The target is a type II toxin-antitoxin system RelE/ParE family toxin from Lacticaseibacillus.

Target sequence: MYRVNIYPEARADLFKLEAYLTQSFGHRIANQKIKSLLDQLDGLSYFPRLGKRVPQFVEMESANLFTLQAGKNTVLYHVNDDQAVISIYAVIDIRSELIRAKAFFFRERD

Starting nanobody, numbered sequentially along the chain: QVQLVESGGGSVQAGGSLRLSCAASGNTFSIKVLGWFRQAPGKEREGVAALFRASGITYYADSVKGRFTVSLDNAKNTVYLQMNSLKPEDTALYYCAAELETDDRGSNRERFFQYWGQGTQVTVSA

The predicted pose of the binder on its target:
């Protein structure tokens, strides 16, 4: 099974999301939604390729960048098959064009 | 402590169905993930299906997707694996496993199943 490692940038994304959800819906609902999101990240330990490969890097098989739709959020992640590690790079709004910029920024990080 | 007891294994011809059960007892409120694993002779143990208790989210290995269904009866603390359209390559010893909830919101997340059943044999003949 793969280990899941949440990068500092994605940790910051999760913190901001939890704060927003708490303000909007209260602590109970925010906690439930963050746990559900973490469960979906943990699912990548079993199924690393559950997400969709990022199209602009398909010709670079070593890139191994994927997106996973998790409710209203898109999760950008990398699969390292040699180390059996999933690196979570970002958690962003599903309709954000920021995903392309973050994919480009992280494309060779791992 | 959690105890897991599998049942429902047996022999079946290809194309048949079986339903495995895993009864959990003890401190079951702390269970985060209930998983089904299998091991064929001479092969490494592999994950088959998983169910996250709080969210109800399920995952399946590609080799069983569309044929197997994992479900949970919270009132009975029992997880099921419905196996349809069985193939000879599904022949294995099937284990139920549980991962307990931690307060871990940390960055390094590793699957660690603390409790395992003794397994139930499934044999699918051609």

Every structure and every effect on binding described here was computed, and none was measured.

The first variant was Phe52Tyr/Ser55Val, both in the binder's CDR2. In the starting design, which served as the initial reference, Phe52 rested against target Asp39, Asp42 and Gly43, while Ser55 touched target Ser36 and hydrogen-bonded to Asp39. The variant's predicted binding fell far short of the reference. It could not be placed reliably on the target, so there were no new contacts to inspect. Tyrosine may have crowded the target helix, and valine lacks serine's hydrogen-bonding hydroxyl, but the two effects could not be separated here.

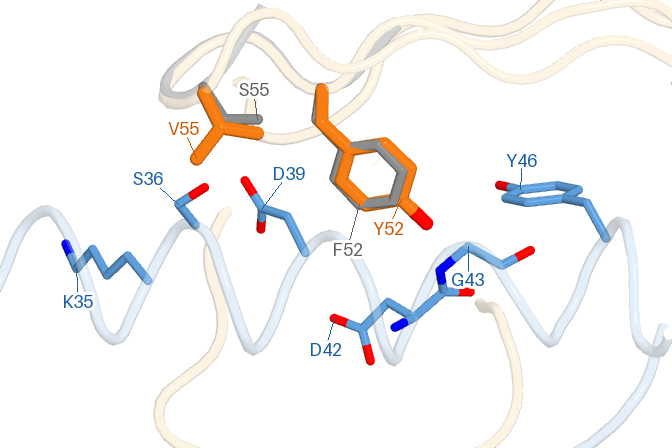
Phe52Tyr/Ser55Val overlaid on the reference pose near target Ser36, Asp39, Asp42 and Gly43, with old side chains gray, new ones orange and target residues blue. The close-ups each come from a single predicted structure, whose polar contacts are dashed; the discussion ignores those that don't recur across predictions.

Ala50Leu/Phe113Val changed two binder residues that met target Tyr46: Ala50 in CDR2 and Phe113 in CDR3, which also touched target Met1. With this pair applied, modelled binding went up, and the variant became the reference. Leu50 reached both Tyr46 and Phe47 of the target, while Val113 only grazed Tyr46. Elsewhere, binder Lys32 gained a salt bridge to target Asp39, and binder Glu99 a hydrogen bond to Tyr46. Leucine plausibly filled space beside the aromatic rings that alanine had left empty, although the gain belonged to the pair.

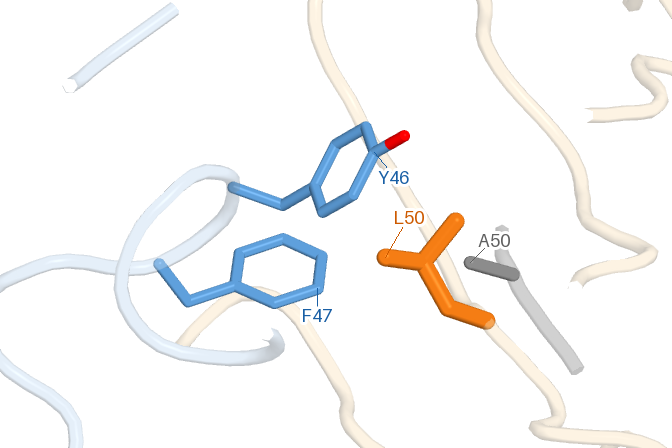
Ala50Leu beside target Tyr46 and Phe47.

Leu50Ala removed the leucine lying against target Tyr46 and Phe47 while keeping binder Val113. This mutation sharply weakened predicted affinity, and no dependable binding pose emerged. At least with valine at 113, the larger side chain at binder position 50 mattered, probably because a methyl group is too short to cover the two rings.

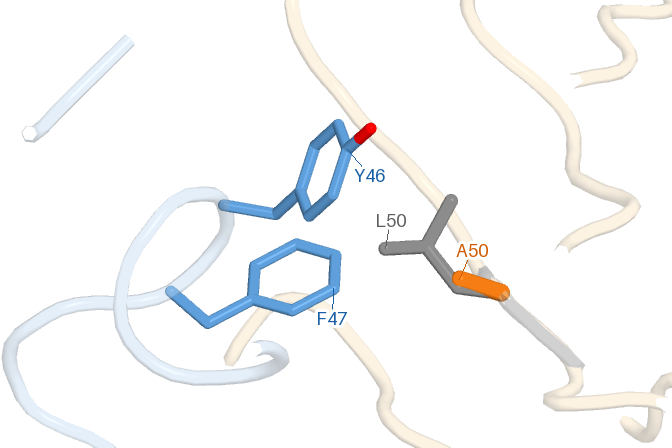
Leu50Ala overlaid on the reference pose, with target Tyr46 and Phe47.

Ser55Tyr/Ser107Gly replaced two binder serines. Ser55 hydrogen-bonded to target Asp39, while Ser107 in CDR3 sat against target Ile6, paired with it backbone to backbone, and hydrogen-bonded to target Arg11. In the prediction, this variant greatly underperformed the reference, and its position on the target was uncertain. Tyrosine may have been too bulky for serine's place, and glycine may have loosened the loop where it met the target strand.

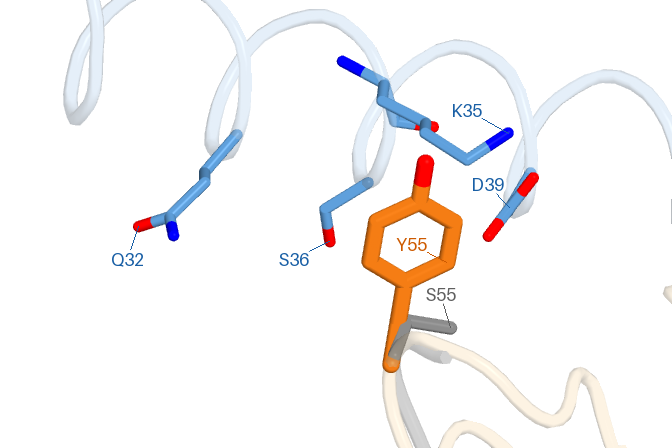
Ser55Tyr on the reference pose, near target Lys35, Ser36 and Asp39.

Next came Leu50Val/Ile57Lys. Binder Leu50 contacted target Tyr46 and Phe47, and binder Ile57 leaned on target Gln40. When both were replaced, computed binding dropped steeply, leaving no trustworthy model of the complex. Valine's shorter reach could have thinned the aromatic contact, while lysine put a flexible, charged side chain where a compact hydrophobic one had been. Either could have been responsible.

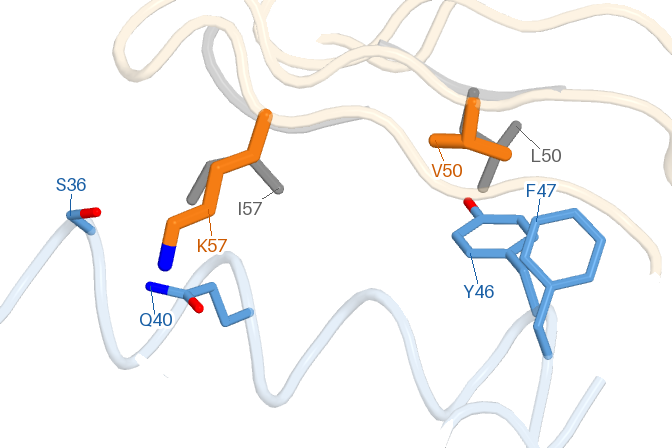
Leu50Val/Ile57Lys on the reference pose, with target Gln40, Tyr46 and Phe47.

Phe52Tyr was then tried alone, adding a hydroxyl to the binder ring that lay over target Asp39, Asp42 and Gly43. That addition greatly reduced predicted affinity, and the binder had no well-defined placement. Because glycine has no side chain, Gly43 offers a shallow spot where a ring can approach the helix closely. A hydroxyl there may have clashed, or been buried without a good partner.

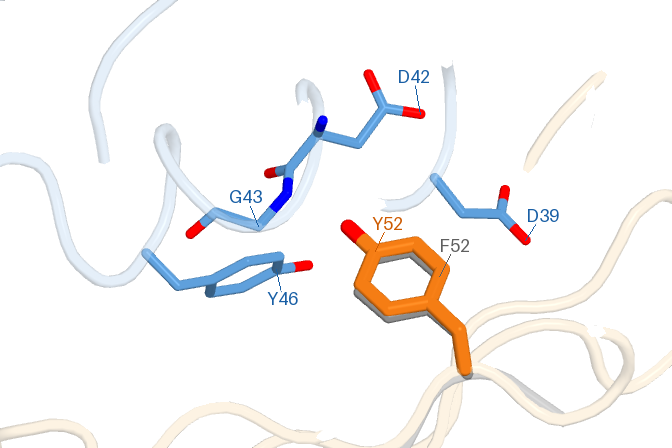
Phe52Tyr overlaid on the reference pose beside target Asp39, Asp42, Gly43 and Tyr46.

Phe52Leu/Arg111Leu changed the same ring together with binder Arg111, which lay against target Asp42, Ser45 and Tyr46 and formed a salt bridge with Asp42. The variant's modelled binding trailed the reference by a wide margin, with no reliable pose. Leucine offers neither phenylalanine's flat face nor arginine's positive charge, so the acidic stretch of the target helix may have lost a match in shape, charge or both.

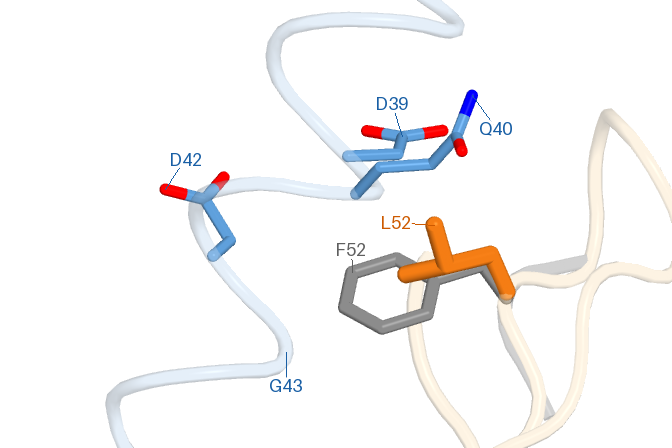
Phe52Leu on the reference pose, with target Asp39, Gln40, Asp42 and Gly43.

Ser55Ile altered only the binder serine that hydrogen-bonded to target Asp39. With isoleucine in place, predicted binding went far down, and the arrangement of the complex was unresolved. A branched hydrocarbon cannot donate a hydrogen bond to a carboxylate and may also shield it from water. Its extra bulk was another possible cost.

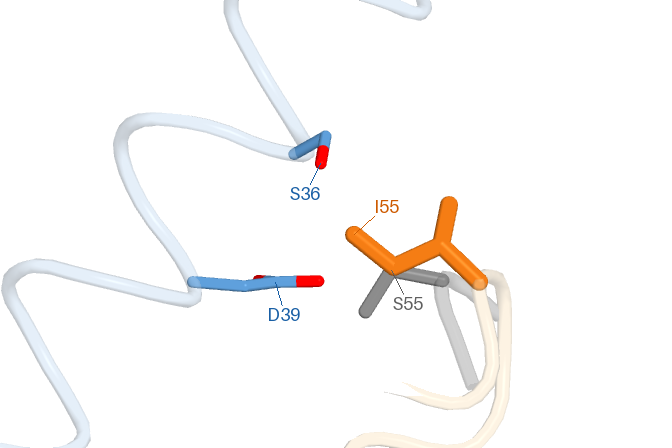
Ser55Ile on the reference pose, next to target Ser36 and Asp39.

Tyr59Gln/Ser107Asp involved both CDR2 and CDR3. Binder Tyr59 hydrogen-bonded to the backbone of target Gln40 and touched the target's Gln40, Gly43, Phe47 and Leu50. Binder Ser107 paired with target Ile6 and hydrogen-bonded to Arg11. Together the mutations improved predicted affinity, and both were carried forward in the new reference.

Gln59 kept the bond to the Gln40 backbone and most of tyrosine's packing. Asp107 kept the pairing with Ile6 and now formed a salt bridge with Arg11. Binder Glu110 and Val113 settled against target Arg3 and Tyr46, respectively, while binder Arg105 lost its backbone hydrogen bond to Arg11. The new charge pair was an appealing explanation, but neither mutation was tested alone.

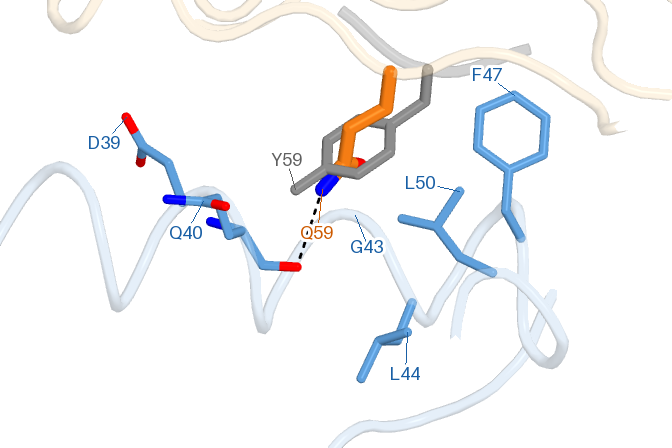
Tyr59Gln among target Gln40, Gly43, Phe47 and Leu50.

Asn108Pro replaced a binder residue that touched and hydrogen-bonded to target Arg3. This variant was predicted to bind far less well than the reference. Pro108 only brushed target Arg3 and Val4, and neighbouring Asp107 lost its backbone pairing with target Ile6. Binder Lys32 also lost its salt bridge to target Asp39, and binder Ser55 its contact with target Ser36, though binder Phe112 picked up target Met1. Proline's constrained backbone probably bent the loop away from the shape needed to follow the target strand.

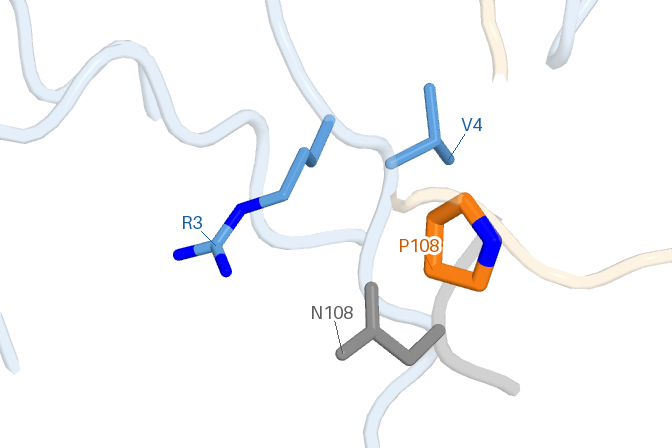
Asn108Pro near target Arg3 and Val4, with the old binder laid onto the new pose.

In Ser55His/Gln59Val, the outgoing serine touched target Ser36 and bonded to Asp39, while the glutamine bonded to the target's Gln40 backbone and met its Gly43, Phe47 and Leu50. Once these mutations were made, computed binding fell heavily, and no clear pose was found. Histidine can form hydrogen bonds but needs more room than serine, and valine's side chain can form none, so either polar link may have been disrupted.

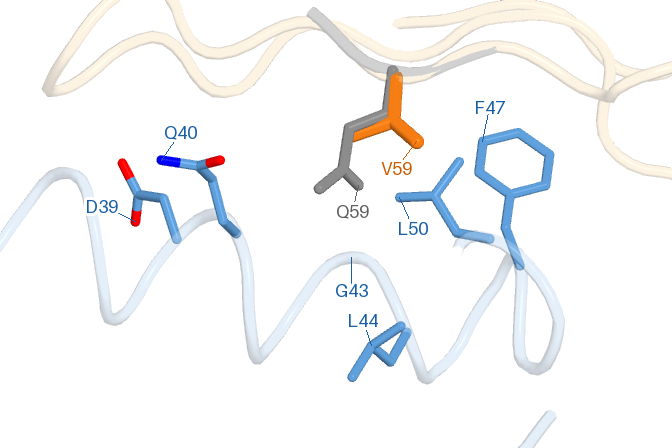
Gln59Val on the reference pose, among target Gln40, Gly43, Phe47 and Leu50.

Leu50Pro/Gly106Leu changed the binder leucine against target Tyr46 and Phe47, plus a CDR3 glycine that just skimmed target Arg11. The pair severely weakened modelled affinity and gave no credible placement. Proline may have distorted the binder's backbone at the base of CDR2, or the CDR3 loop may have needed glycine's flexibility.

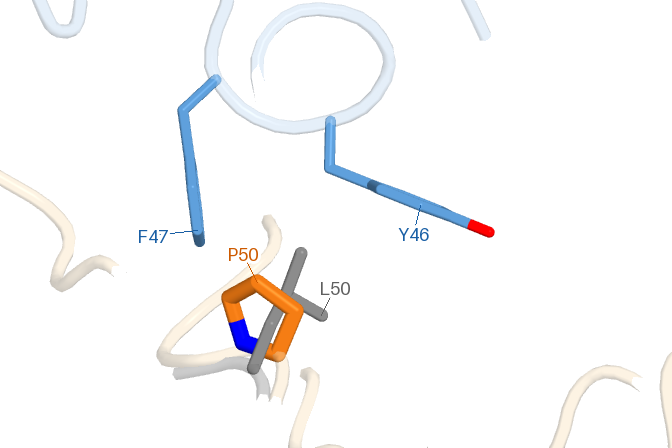
Leu50Pro on the reference pose, beside target Tyr46 and Phe47.

Glu99Tyr/Val113Leu enlarged two binder residues around target Tyr46, which Glu99 hydrogen-bonded to and Val113 rested against. The variant's expected binding was far below that of the reference. Without a reliable pose, the cause remained open, but the larger side chains may have crowded Tyr46, and the glutamate that accepted its hydrogen bond was gone.

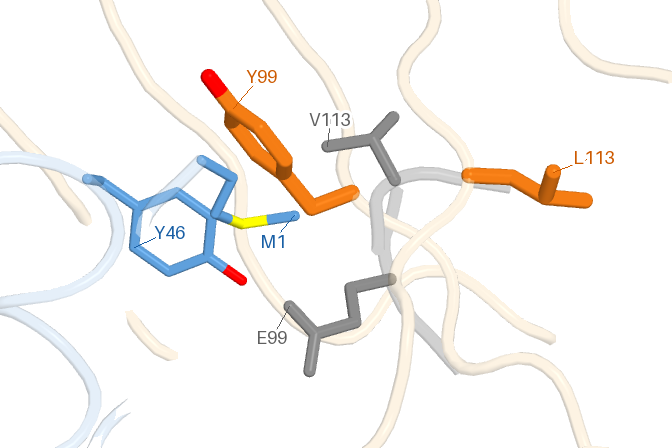
Glu99Tyr/Val113Leu with target Met1 and Tyr46.

Ile57Phe/Asp107Ser followed. Binder Ile57 touched target Gln40, and binder Asp107 paired with target Ile6 and formed the salt bridge to Arg11. With both mutations applied, predicted binding declined sharply. Phe57 reached target Asp39 as well as Gln40, and Ser107 kept the Ile6 pairing, added a hydrogen bond to that backbone, and held Arg11 with a neutral hydrogen bond. Binder Gln59 lost its bond to the Gln40 backbone, and binder Arg111 and Val113 came away from target Tyr46. The missing charge pair, a shift caused by the larger ring, or both could have accounted for the drop.

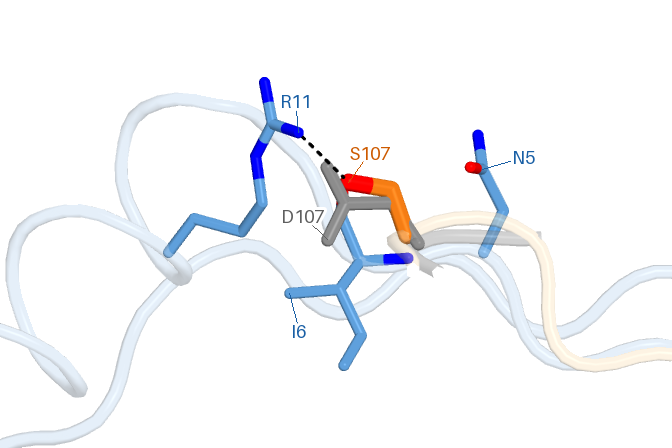
Asp107Ser beside target Asn5, Ile6 and Arg11.

Ser55Tyr, this time alone, replaced the binder serine that met target Ser36 and hydrogen-bonded to Asp39. It cut predicted affinity by a large margin and left the pose in doubt. Having a hydroxyl was evidently not enough. Tyrosine carries it much farther from the backbone, and the site probably suited a donor that was also small.

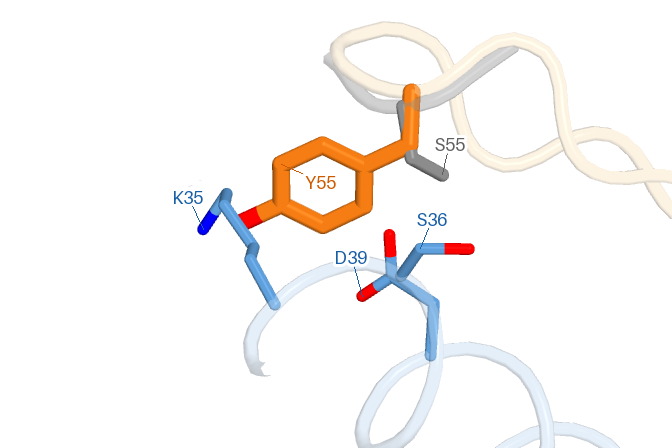
Ser55Tyr overlaid on the reference pose, with target Lys35, Ser36 and Asp39.

Gln59Glu changed the binder amide that bonded to the target's Gln40 backbone and lay against its Gly43, Phe47 and Leu50. In the model, this variant bound far more weakly than the reference and had no settled position. Glutamate is nearly the same shape as glutamine, but unlike glutamine or tyrosine it cannot ordinarily donate a hydrogen bond to a backbone carbonyl. Its negative charge was probably also unwelcome in a partly hydrophobic spot near an acidic helix.

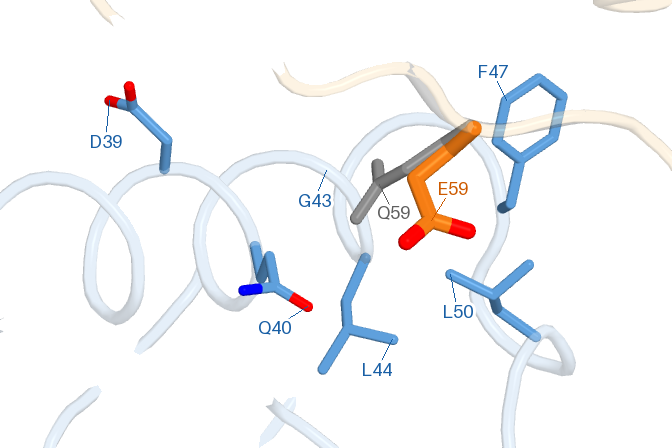
Gln59Glu on the reference pose, near target Asp39, Gln40, Gly43, Phe47 and Leu50.

Leu50Ile moved the branch point of the binder side chain touching target Tyr46 and Phe47. With this mutation, predicted binding rose, and the variant became the reference. Ile50 touched the same two rings, while binder Arg111 and Val113 lost their packing against Tyr46. The contacts did not explain the gain, though a subtly better fit was possible.

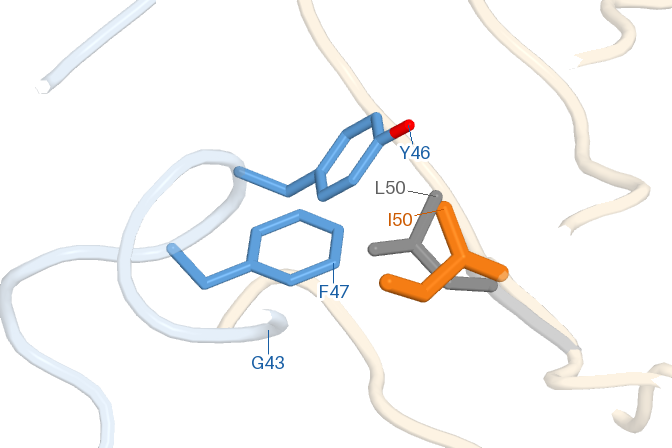
Leu50Ile beside target Gly43, Tyr46 and Phe47.

That variant was the best overall. It differed from the start by Ala50Ile/Tyr59Gln/Ser107Asp/Phe113Val and was predicted to bind far better, with moderate confidence in the modelled interface.

Final sequence: QVQLVESGGGSVQAGGSLRLSCAASGNTFSIKVLGWFRQAPGKEREGVAILFRASGITQYADSVKGRFTVSLDNAKNTVYLQMNSLKPEDTALYYCAAELETDDRGDNRERFVQYWGQGTQVTVSA

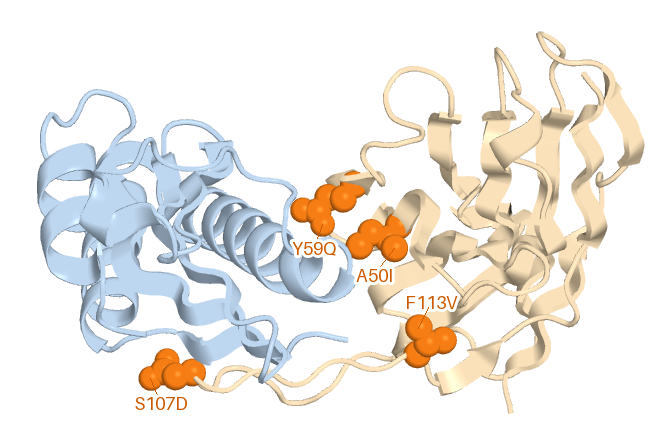
The whole final complex, with the target pale blue, the binder pale orange and the side chains that differ from the start as orange spheres.

Against this target, the predictions favored a binder that covered the helix around Asp39 to Tyr46 and ran CDR3 along the strand from Arg3 to Ile6. At binder position 50, they favored a sizeable aliphatic side chain against target Tyr46 and Phe47, with isoleucine ahead of leucine and alanine well behind. Binder position 52 did best with phenylalanine over target Gly43, and position 55 with a small hydrogen-bond donor, serine, facing target Asp39. Position 59 suited a neutral donor able to reach the target's Gln40 backbone.

In CDR3, the favored design paired the backbones of binder Asp107 and Arg109 with target Ile6 and Val4, with Asn108 between them bonding to target Arg3. It also matched charges, setting Asp107 against target Arg11, and binder Arg109, Arg111 and CDR1's Lys32 against target Asp42. Binder Ile57 on target Gln40 and Glu99 on target Tyr46 were retained too, although positions 57, 99, 107, 111 and 113 were only ever changed alongside another, and 32 and 109 were never varied.

The clearest things to avoid in the binder, according to the predictions, were alanine at 50, an added hydroxyl at 52, bulky or hydrophobic residues at 55, a negative charge at 59, and proline at 108, where the loop followed the target strand.